# An antibody Fv against a phage DNA mismatch repair protein

The target is a DNA mismatch repair protein from an unclassified member of the Caudoviricetes, and the sequence used here may be a single domain of it. The site is largely helical, with adjoining loops, and presents a mixture of nonpolar, polar and charged side chains.

Target sequence: MDIRSKVFETVENAVNNDKRYNEYFIIVRGDGFYYVVGKDAITLRLILDLNSCKDMVSFASDKLDEILSKIIRNGFRVAIIPIK

Starting antibody Fv: VH: QVQLTESGPGLVAPSQSLSITCTVSGFSLTGYQFHWVRQPPGKGLEWLVVIFILGIALYNSALKSRLSISKDNSKSQVFLKMNSLQTDDTAMYYCARLYDSAYWGQGTTLTVSS VL: DIELTQSPATLSVTPGDSVSLSCRASQSVFSYLHWYQQKSHESPRLLIKYASTLASGIPSRFSGSGSGTDFTLSINSVETEDFGMYFCQQTFGYPLTFGGGTKLEIK

The predicted pose of the binder on its target:
């Protein structure tokens, strides 16, 4: 199963099985990278002043603090969940 | 206590512009995202735009070239402008705080007619 | 755009009947699907958020189920104040979209 499918399934299982995630901006932690999908990906691309045509964003682990800070300043509560 | 109130011109001629205002009370604009949604008479709801807490906006791409949203936190107001109005823009226009606890204004009617 | 298709378009029922309204999404929206009621000349009222969570102040005769692409709003023992339009809405992707609605009318 490719990485996109694993990330989407990870988020889908989380939000379907745990109501705490319903209101969160969700970041998926993988090996060396973080991932964001769906409307959160579109929102993140907008926050980062990038083209907003994709429903998945990835970024390297060393960018987490910078990107997380921008998300939080835009008023989102963030959950970071491990890829499954 | 939470209240959203839309105000607008009511009747506008084709090709002109709409300006409508959502006045918010009972909570701060700085804590929430705000949406505009419209509903043509007897029809369903169409999402137009969201403005995020820091003022970044995301528009429905079908209408993006004609829409502009802004807000003034000190006045507790959110503003929608729509250019190049046509008769099929006739609708009830709502501002809304969605998600969590959804709050909708009562709406303001726009009629676009010669 | 994520299309939401509601069925049936109209339901005519007698008070006391139980009903189910369907909303189908053109792609998975996970559980980011919400249900609204709209009575004549009123703004929409949130009934169910995130597929199955009852919104504050909503009677327990309303319930929601489903995930992914197929969602159901159920009304156990319809009351006269329940007639009106019912819309589903997805918040998985932009643009946010609404279904075309189901009219619940009292027979």
């Amino acid at each position: 199963m490719d990485i996109r499918s694993k990330v989407f399934e990870t988020v889908e299982n989380a939000v379907n099985n745990d109501k705490r995630y319903n209101e969160y901006f969700i970041i998926v932690r993988g090996d060396g990278f973080y991932y964001v999908v769906g409307k959160d990906a579109i929102t993140l691309r907008l926050i980062l002043d990038l083209n907003s045509c994709k429903d998945m964003v990835s970024f390297a682990s060393d960018k987490l603090d910078e990107i997380l800070s921008k998300i939080i300043r835009n008023g989102f509560r963030v959950a970071i969940i491990p890829i499954k | 206590q939470v209240q959203l109130t839309e105000s607008g011109p009511g009747l506008v001629a084709p090709s002109q512009s709409l300006s409508i205002t959502c006045t918010v009370s009972g909570f701060s604009l700085t804590g929430y995202q705000f949406h505009w949604v419209r509903q043509p008479p007897g029809k369903g709801l169409e999402w137009l735009v969201v403005i995020f807490i820091l003022g970044i906006a995301l528009y429905n791409s079908a209408l993006k070239s004609r829409l502009s949203i802004s807000k003034d936190n000190s006045k507790s107001q959110v503003f929608l402008k729509m250019n190049s109005l046509q008769t099929d823009d006739t609708a009830m226009y709502y501002c809304a705080r969605l998600y969590d606890s959804a709050y909708w204004g009562q709406g303001t009617t726009l009629t676009v007619s010669s | 755009d994520i299309e939401l298709t509601q069925s049936p378009a109209t339901l005519s029922v007698t008070p006391g009947d139980s009903v189910s309204l369907s909303c189908r999404a053109s792609q998975s929206v996970f559980s980011y699907l919400h249900w609204y009621q709209q009575k004549s000349h009123e703004s929409p009222r949130l009934l169910i958020k995130y597929a199955s969570t009852l919104a504050s102040g909503i009677p327990s005769r309303f319930s929601g189920s489903g995930s992914g692409t197929d969602f159901t709003l159920s009304i156990n023992s319809v009351e006269t104040e329940d007639f009106g339009m019912y819309f589903c809405q997805q918040t998985f992707g932009y643009p946010l979209t609404f279904g075309g609605g189901t009219k619940l009318e009292i027979k």

All structures and outcomes described here are predicted by a model, and none comes from an experiment. Numbering runs sequentially along each chain and follows no antibody scheme. Antibody residues are marked heavy or light, and all others belong to the target. Each candidate is made from, and compared with, the current lead, the best design up to that point.

## Tyrosines of the light chain

The first candidate, light Y50N in CDR-L2, ranks far lower than the starting design. The tyrosine lies against target N22 and E23, forming hydrogen bonds to E23 and to the backbone of N22. Asparagine keeps only the packing against N22. New contacts elsewhere (heavy L58 with target L46, light S31 with K19, light Y32 with N22) do not compensate, and the small amide probably lacks the reach and surface of the ring.

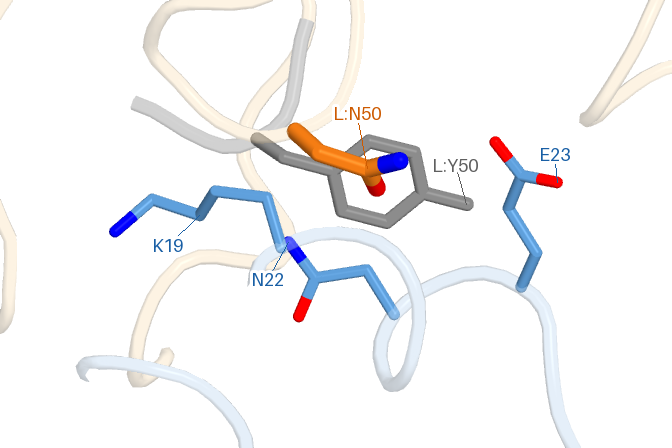
Light Y50N near target K19, N22 and E23, with the old side chain in gray, the new one in orange and target residues in blue. Throughout, dashed lines are the polar contacts of just the one model drawn; some don't hold up in repeat predictions, and the text doesn't count them.

Light Y94F, in CDR-L3, scores far below the starting design. The tyrosine rests on target K39 and I42, whereas the phenylalanine variant cannot be placed reliably on the target. Only a hydroxyl is removed, and since no hydrogen bond is seen for it, the contacts do not explain so large a drop.

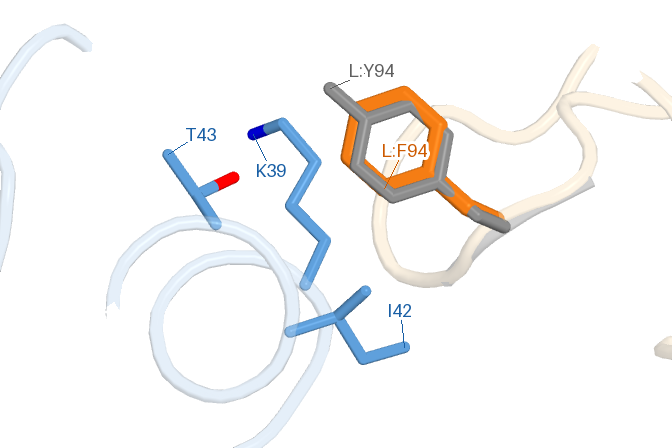
Light Y94F laid onto the earlier design's pose, with target K39, I42 and T43.

## CDR-H2 and the nonpolar patch

With heavy I53T, the modelled interaction gets much weaker. The isoleucine covers target N74 and G75, where a helix gives way to a loop, and the variant has no dependable binding geometry. Threonine is also branched but is smaller and polar, so it may be a poorer cover for the backbone exposed at a glycine.

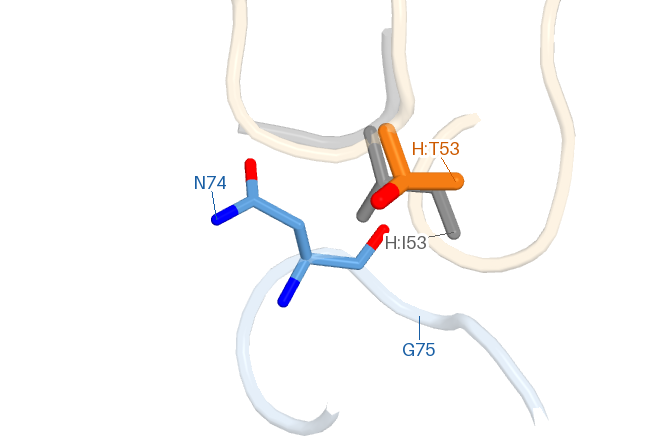
Heavy I53T laid onto the earlier design's pose, with target N74 and G75.

Heavy I56L ranks higher than the starting design and becomes the current lead. Isoleucine touches only target L46, while leucine reaches both L46 and I47. The side chains are equal in size, but leucine branches farther from the backbone, which seems to fit this hydrophobic stretch of helix more fully.

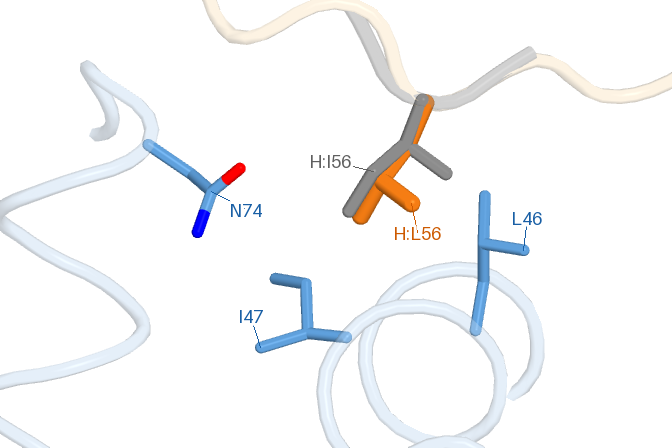
Heavy I56L beside target L46, I47 and N74.

Heavy L58A is predicted to bind far more weakly than the new lead. The leucine packs against target I42, and with alanine the position of the antibody becomes uncertain. A methyl group is probably too short to reach the same nonpolar surface.

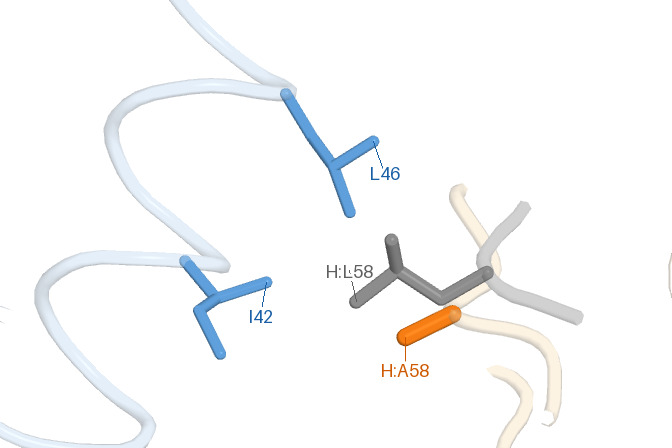
Heavy L58A with target I42 and L46.

## CDR-L1 and CDR-L2 along the helices

Light S31N scores above the current lead and is carried forward, giving heavy I56L + light S31N. Serine forms a hydrogen bond to target N16. Asparagine exchanges it for hydrogen bonds to N22 and the backbone of V15, and also packs against V15. Nearby, the backbone of light Y50 gains a hydrogen bond to target K19. The longer amide, able to donate and accept at once, appears to bridge groups that serine cannot span.

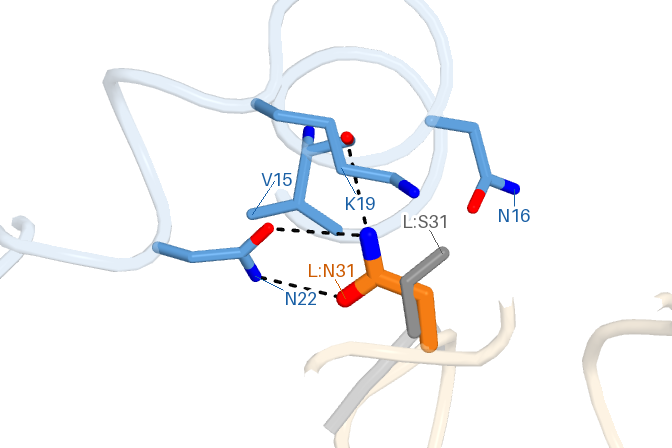
Light S31N among target V15, N16, K19 and N22.

The next candidate, light Y50Q, is far inferior by the score. In the current lead, the tyrosine lies against target K19 and N22 and makes its backbone hydrogen bond to K19. Glutamine retains only the contact with N22. Amides of either length have now fared badly here, which suggests that the broad aromatic side chain matters more than polarity alone.

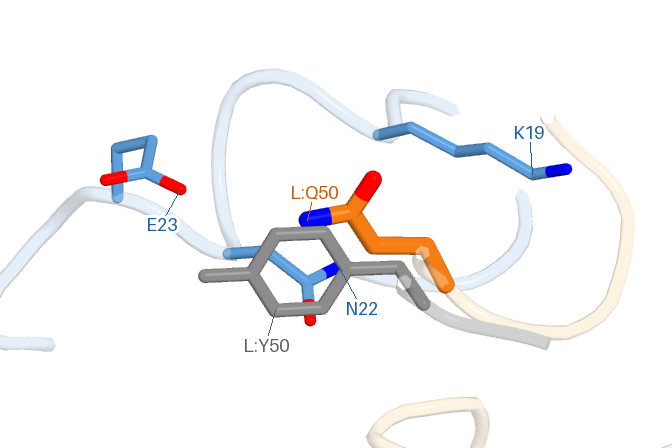
Light Y50Q with target K19, N22 and E23.

Light F30R ranks far lower than the current lead. The phenylalanine sits on a helical face formed by target F8, V11, E12 and V15, and the arginine variant yields no trustworthy arrangement of the complex. Although arginine could in principle pair with E12, the rest of this face is hydrophobic and probably accommodates a charge poorly.

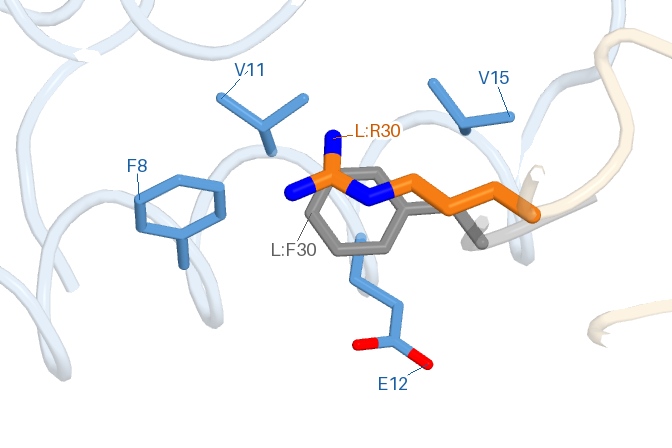
Light F30R with target F8, V11, E12 and V15.

## CDR-H3 and CDR-L3

Heavy D100S scores about level with the current lead and is not kept. The aspartate lies close to target E23, another negative charge, and serine replaces that pairing with a hydrogen bond. The exchange looks favorable chemically, yet brings no clear predicted gain.

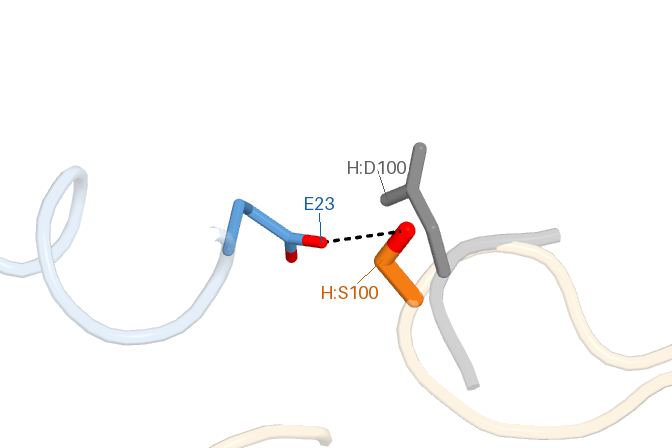
Heavy D100S beside target E23.

Light Y94F, now made in the lead carrying heavy I56L + light S31N, is predicted to bind more weakly. The drop is smaller than before, and this time the phenylalanine can be placed, meeting target K39 and I42 just as tyrosine does. The hydroxyl is thus favored in both backgrounds, for a reason the contacts do not reveal.

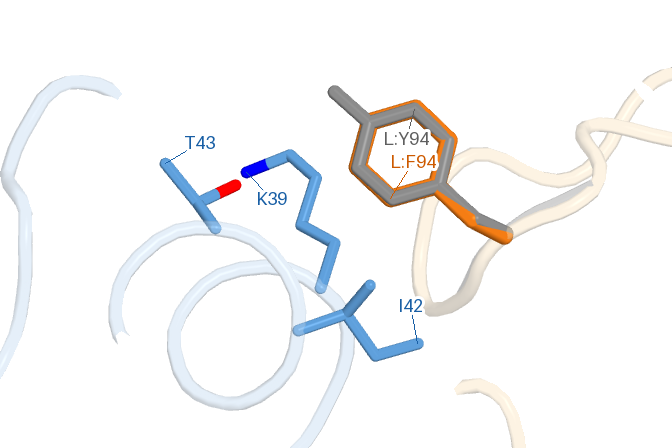
Light Y94F with target K39, I42 and T43.

Heavy D100E leaves the ranking essentially unchanged, and the current lead stands. Glutamate keeps the negative charge near target E23 and adds packing against it, while heavy I53 loses contact with target N74. Aspartate, serine and glutamate all fare alike, perhaps because solvent screens the charges at this spot.

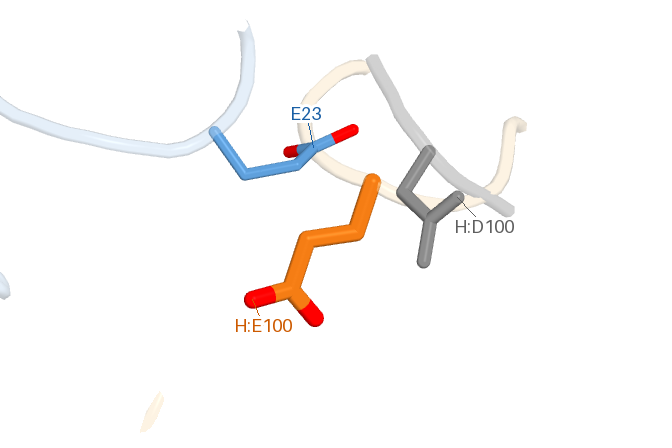
Heavy D100E beside target E23.

With light F92Y, the modelled interaction gets weaker. Phenylalanine contacts target F8 and G38, and its backbone forms a hydrogen bond with that of K39. Tyrosine preserves the G38 contact and the backbone bond but gives up F8, and heavy Y99 no longer rests on target K39. A plausible reading is that the added hydroxyl fits poorly beside the nonpolar ring of F8.

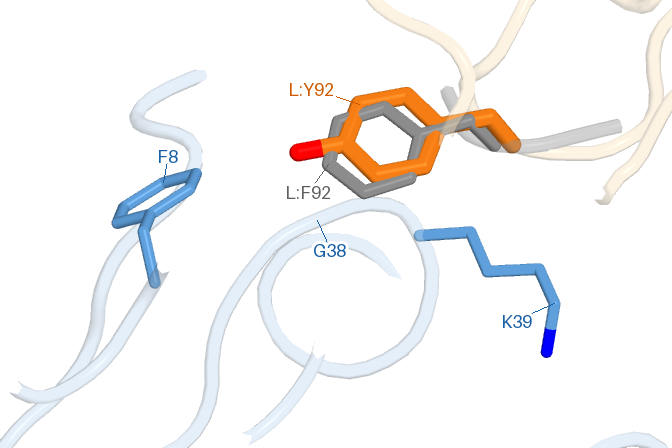
Light F92Y with target F8, G38 and K39.

## The first CDR of each chain

Light N31G scores far below the current lead. The asparagine's hydrogen bonds to target V15 and N22 disappear, and glycine only grazes V15 and N16. Light T53 also loses a hydrogen bond to target K19. The result supports the idea that the amide bridge is valuable, though added loop flexibility may contribute to the loss.

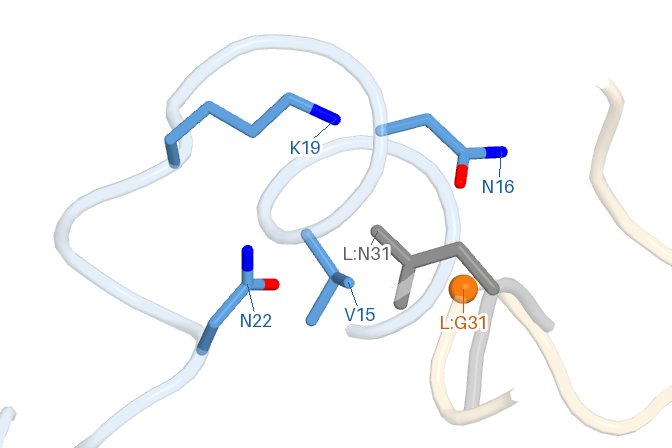
Light N31G among target V15, N16, K19 and N22.

Heavy G31S, in CDR-H1, ranks about the same as the current lead and is not adopted. Neither glycine nor serine makes a persistent contact with the target, so there is probably little for this small change to affect.

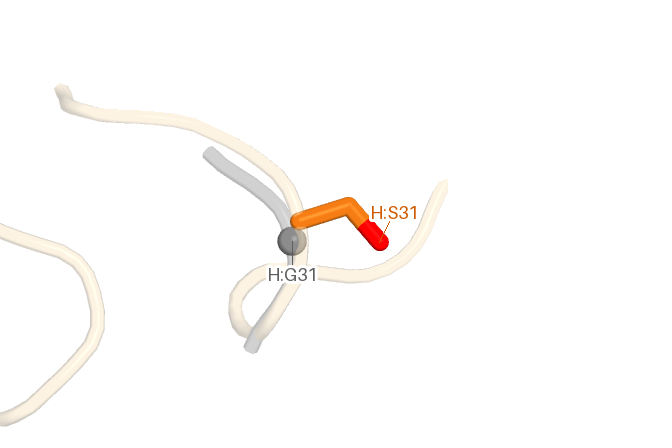
Heavy G31S, with no target residue close enough to be drawn.

## Side-chain size in CDR-H2 and CDR-L3

Heavy L56S is inferior by the score. Leucine spans target L46 and I47, whereas serine reaches only L46. Isoleucine also misses I47 and also ranks below leucine, which points to nonpolar coverage of both target residues as the useful feature.

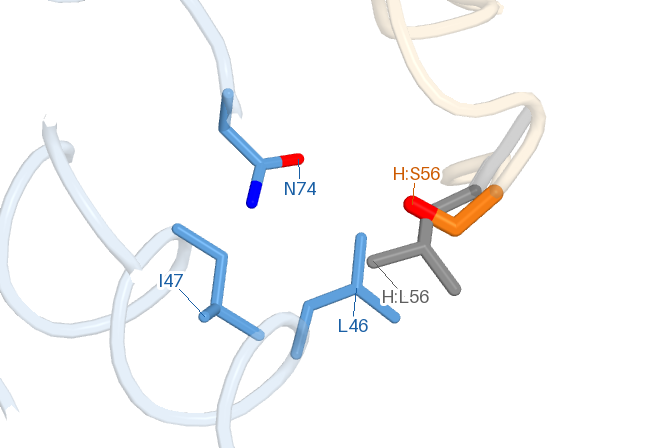
Heavy L56S beside target L46, I47 and N74.

Heavy L54A is predicted to bind about as tightly as the current lead, which stays in place. Alanine touches target N74 as leucine does, so the larger side chain seems to add little. Heavy I53 loses its contact with N74 and heavy Y99 its contact with target K39, at no evident cost. This hints that the penalty for light F92Y owes more to losing target F8 than to the change at heavy Y99.

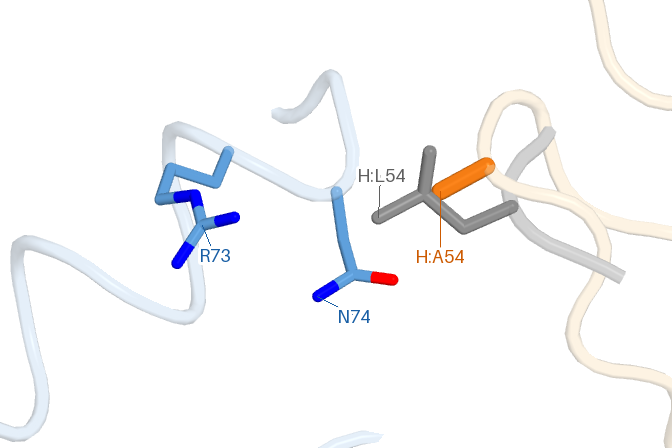
Heavy L54A with target R73 and N74.

Light G93N scores on a par with the current lead and is not retained. Glycine only brushes target K39, while asparagine settles against G38. There appears to be room for a side chain here, but the new contact offers no clear advantage.

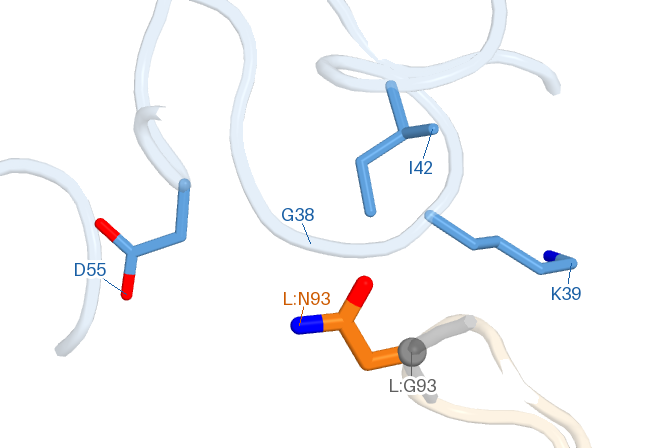
Light G93N with target G38, K39, I42 and D55.

## The interface as a whole

The best design overall is heavy I56L + light S31N. It ranks far higher than the starting design, and its interface is predicted with confidence.

Final sequence: VH: QVQLTESGPGLVAPSQSLSITCTVSGFSLTGYQFHWVRQPPGKGLEWLVVIFILGLALYNSALKSRLSISKDNSKSQVFLKMNSLQTDDTAMYYCARLYDSAYWGQGTTLTVSS VL: DIELTQSPATLSVTPGDSVSLSCRASQSVFNYLHWYQQKSHESPRLLIKYASTLASGIPSRFSGSGSGTDFTLSINSVETEDFGMYFCQQTFGYPLTFGGGTKLEIK

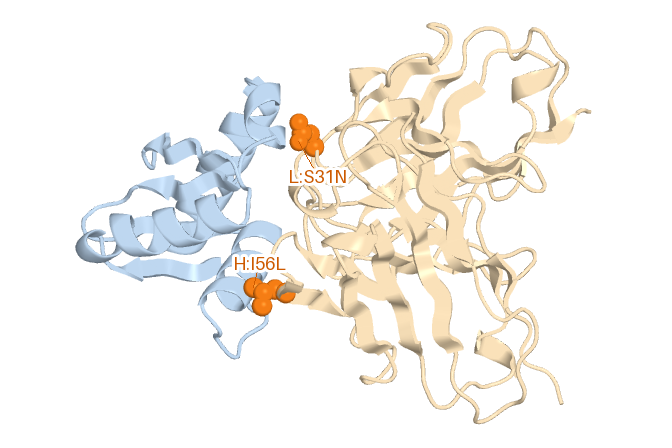
The whole final complex, with the target in pale blue, the antibody in pale orange and the side chains of heavy I56L + light S31N as orange spheres.

On the heavy chain, the predictions favor a hydrophobic CDR-H2 with enough reach to cover the target's nonpolar patch. That means leucine at heavy 56 for target L46 and I47, leucine at heavy 58 for I42 and L46, and isoleucine at heavy 53 over N74 and G75. Heavy F52 lies against target T43, L46 and F76, although no candidate tests its contribution.

On the light chain, they favor aromatic rings around a well-placed amide. Phenylalanine suits light 30, on the helical face from target F8 to V15, and light 92, beside F8 and G38. Tyrosine suits light 50, against target K19 and N22, and light 94, against K39 and I42. Asparagine at light 31 links the backbone of target V15 to N22.

The predictions disfavor small or polar replacements at heavy 53, 56 and 58, arginine at light 30, glycine at light 31 and amides at light 50. They also disfavor exchanging phenylalanine and tyrosine at light 92 or 94, where the preferences run in opposite directions. Heavy 31, 54 and 100 and light 93 tolerate the substitutions tried, without a predicted gain.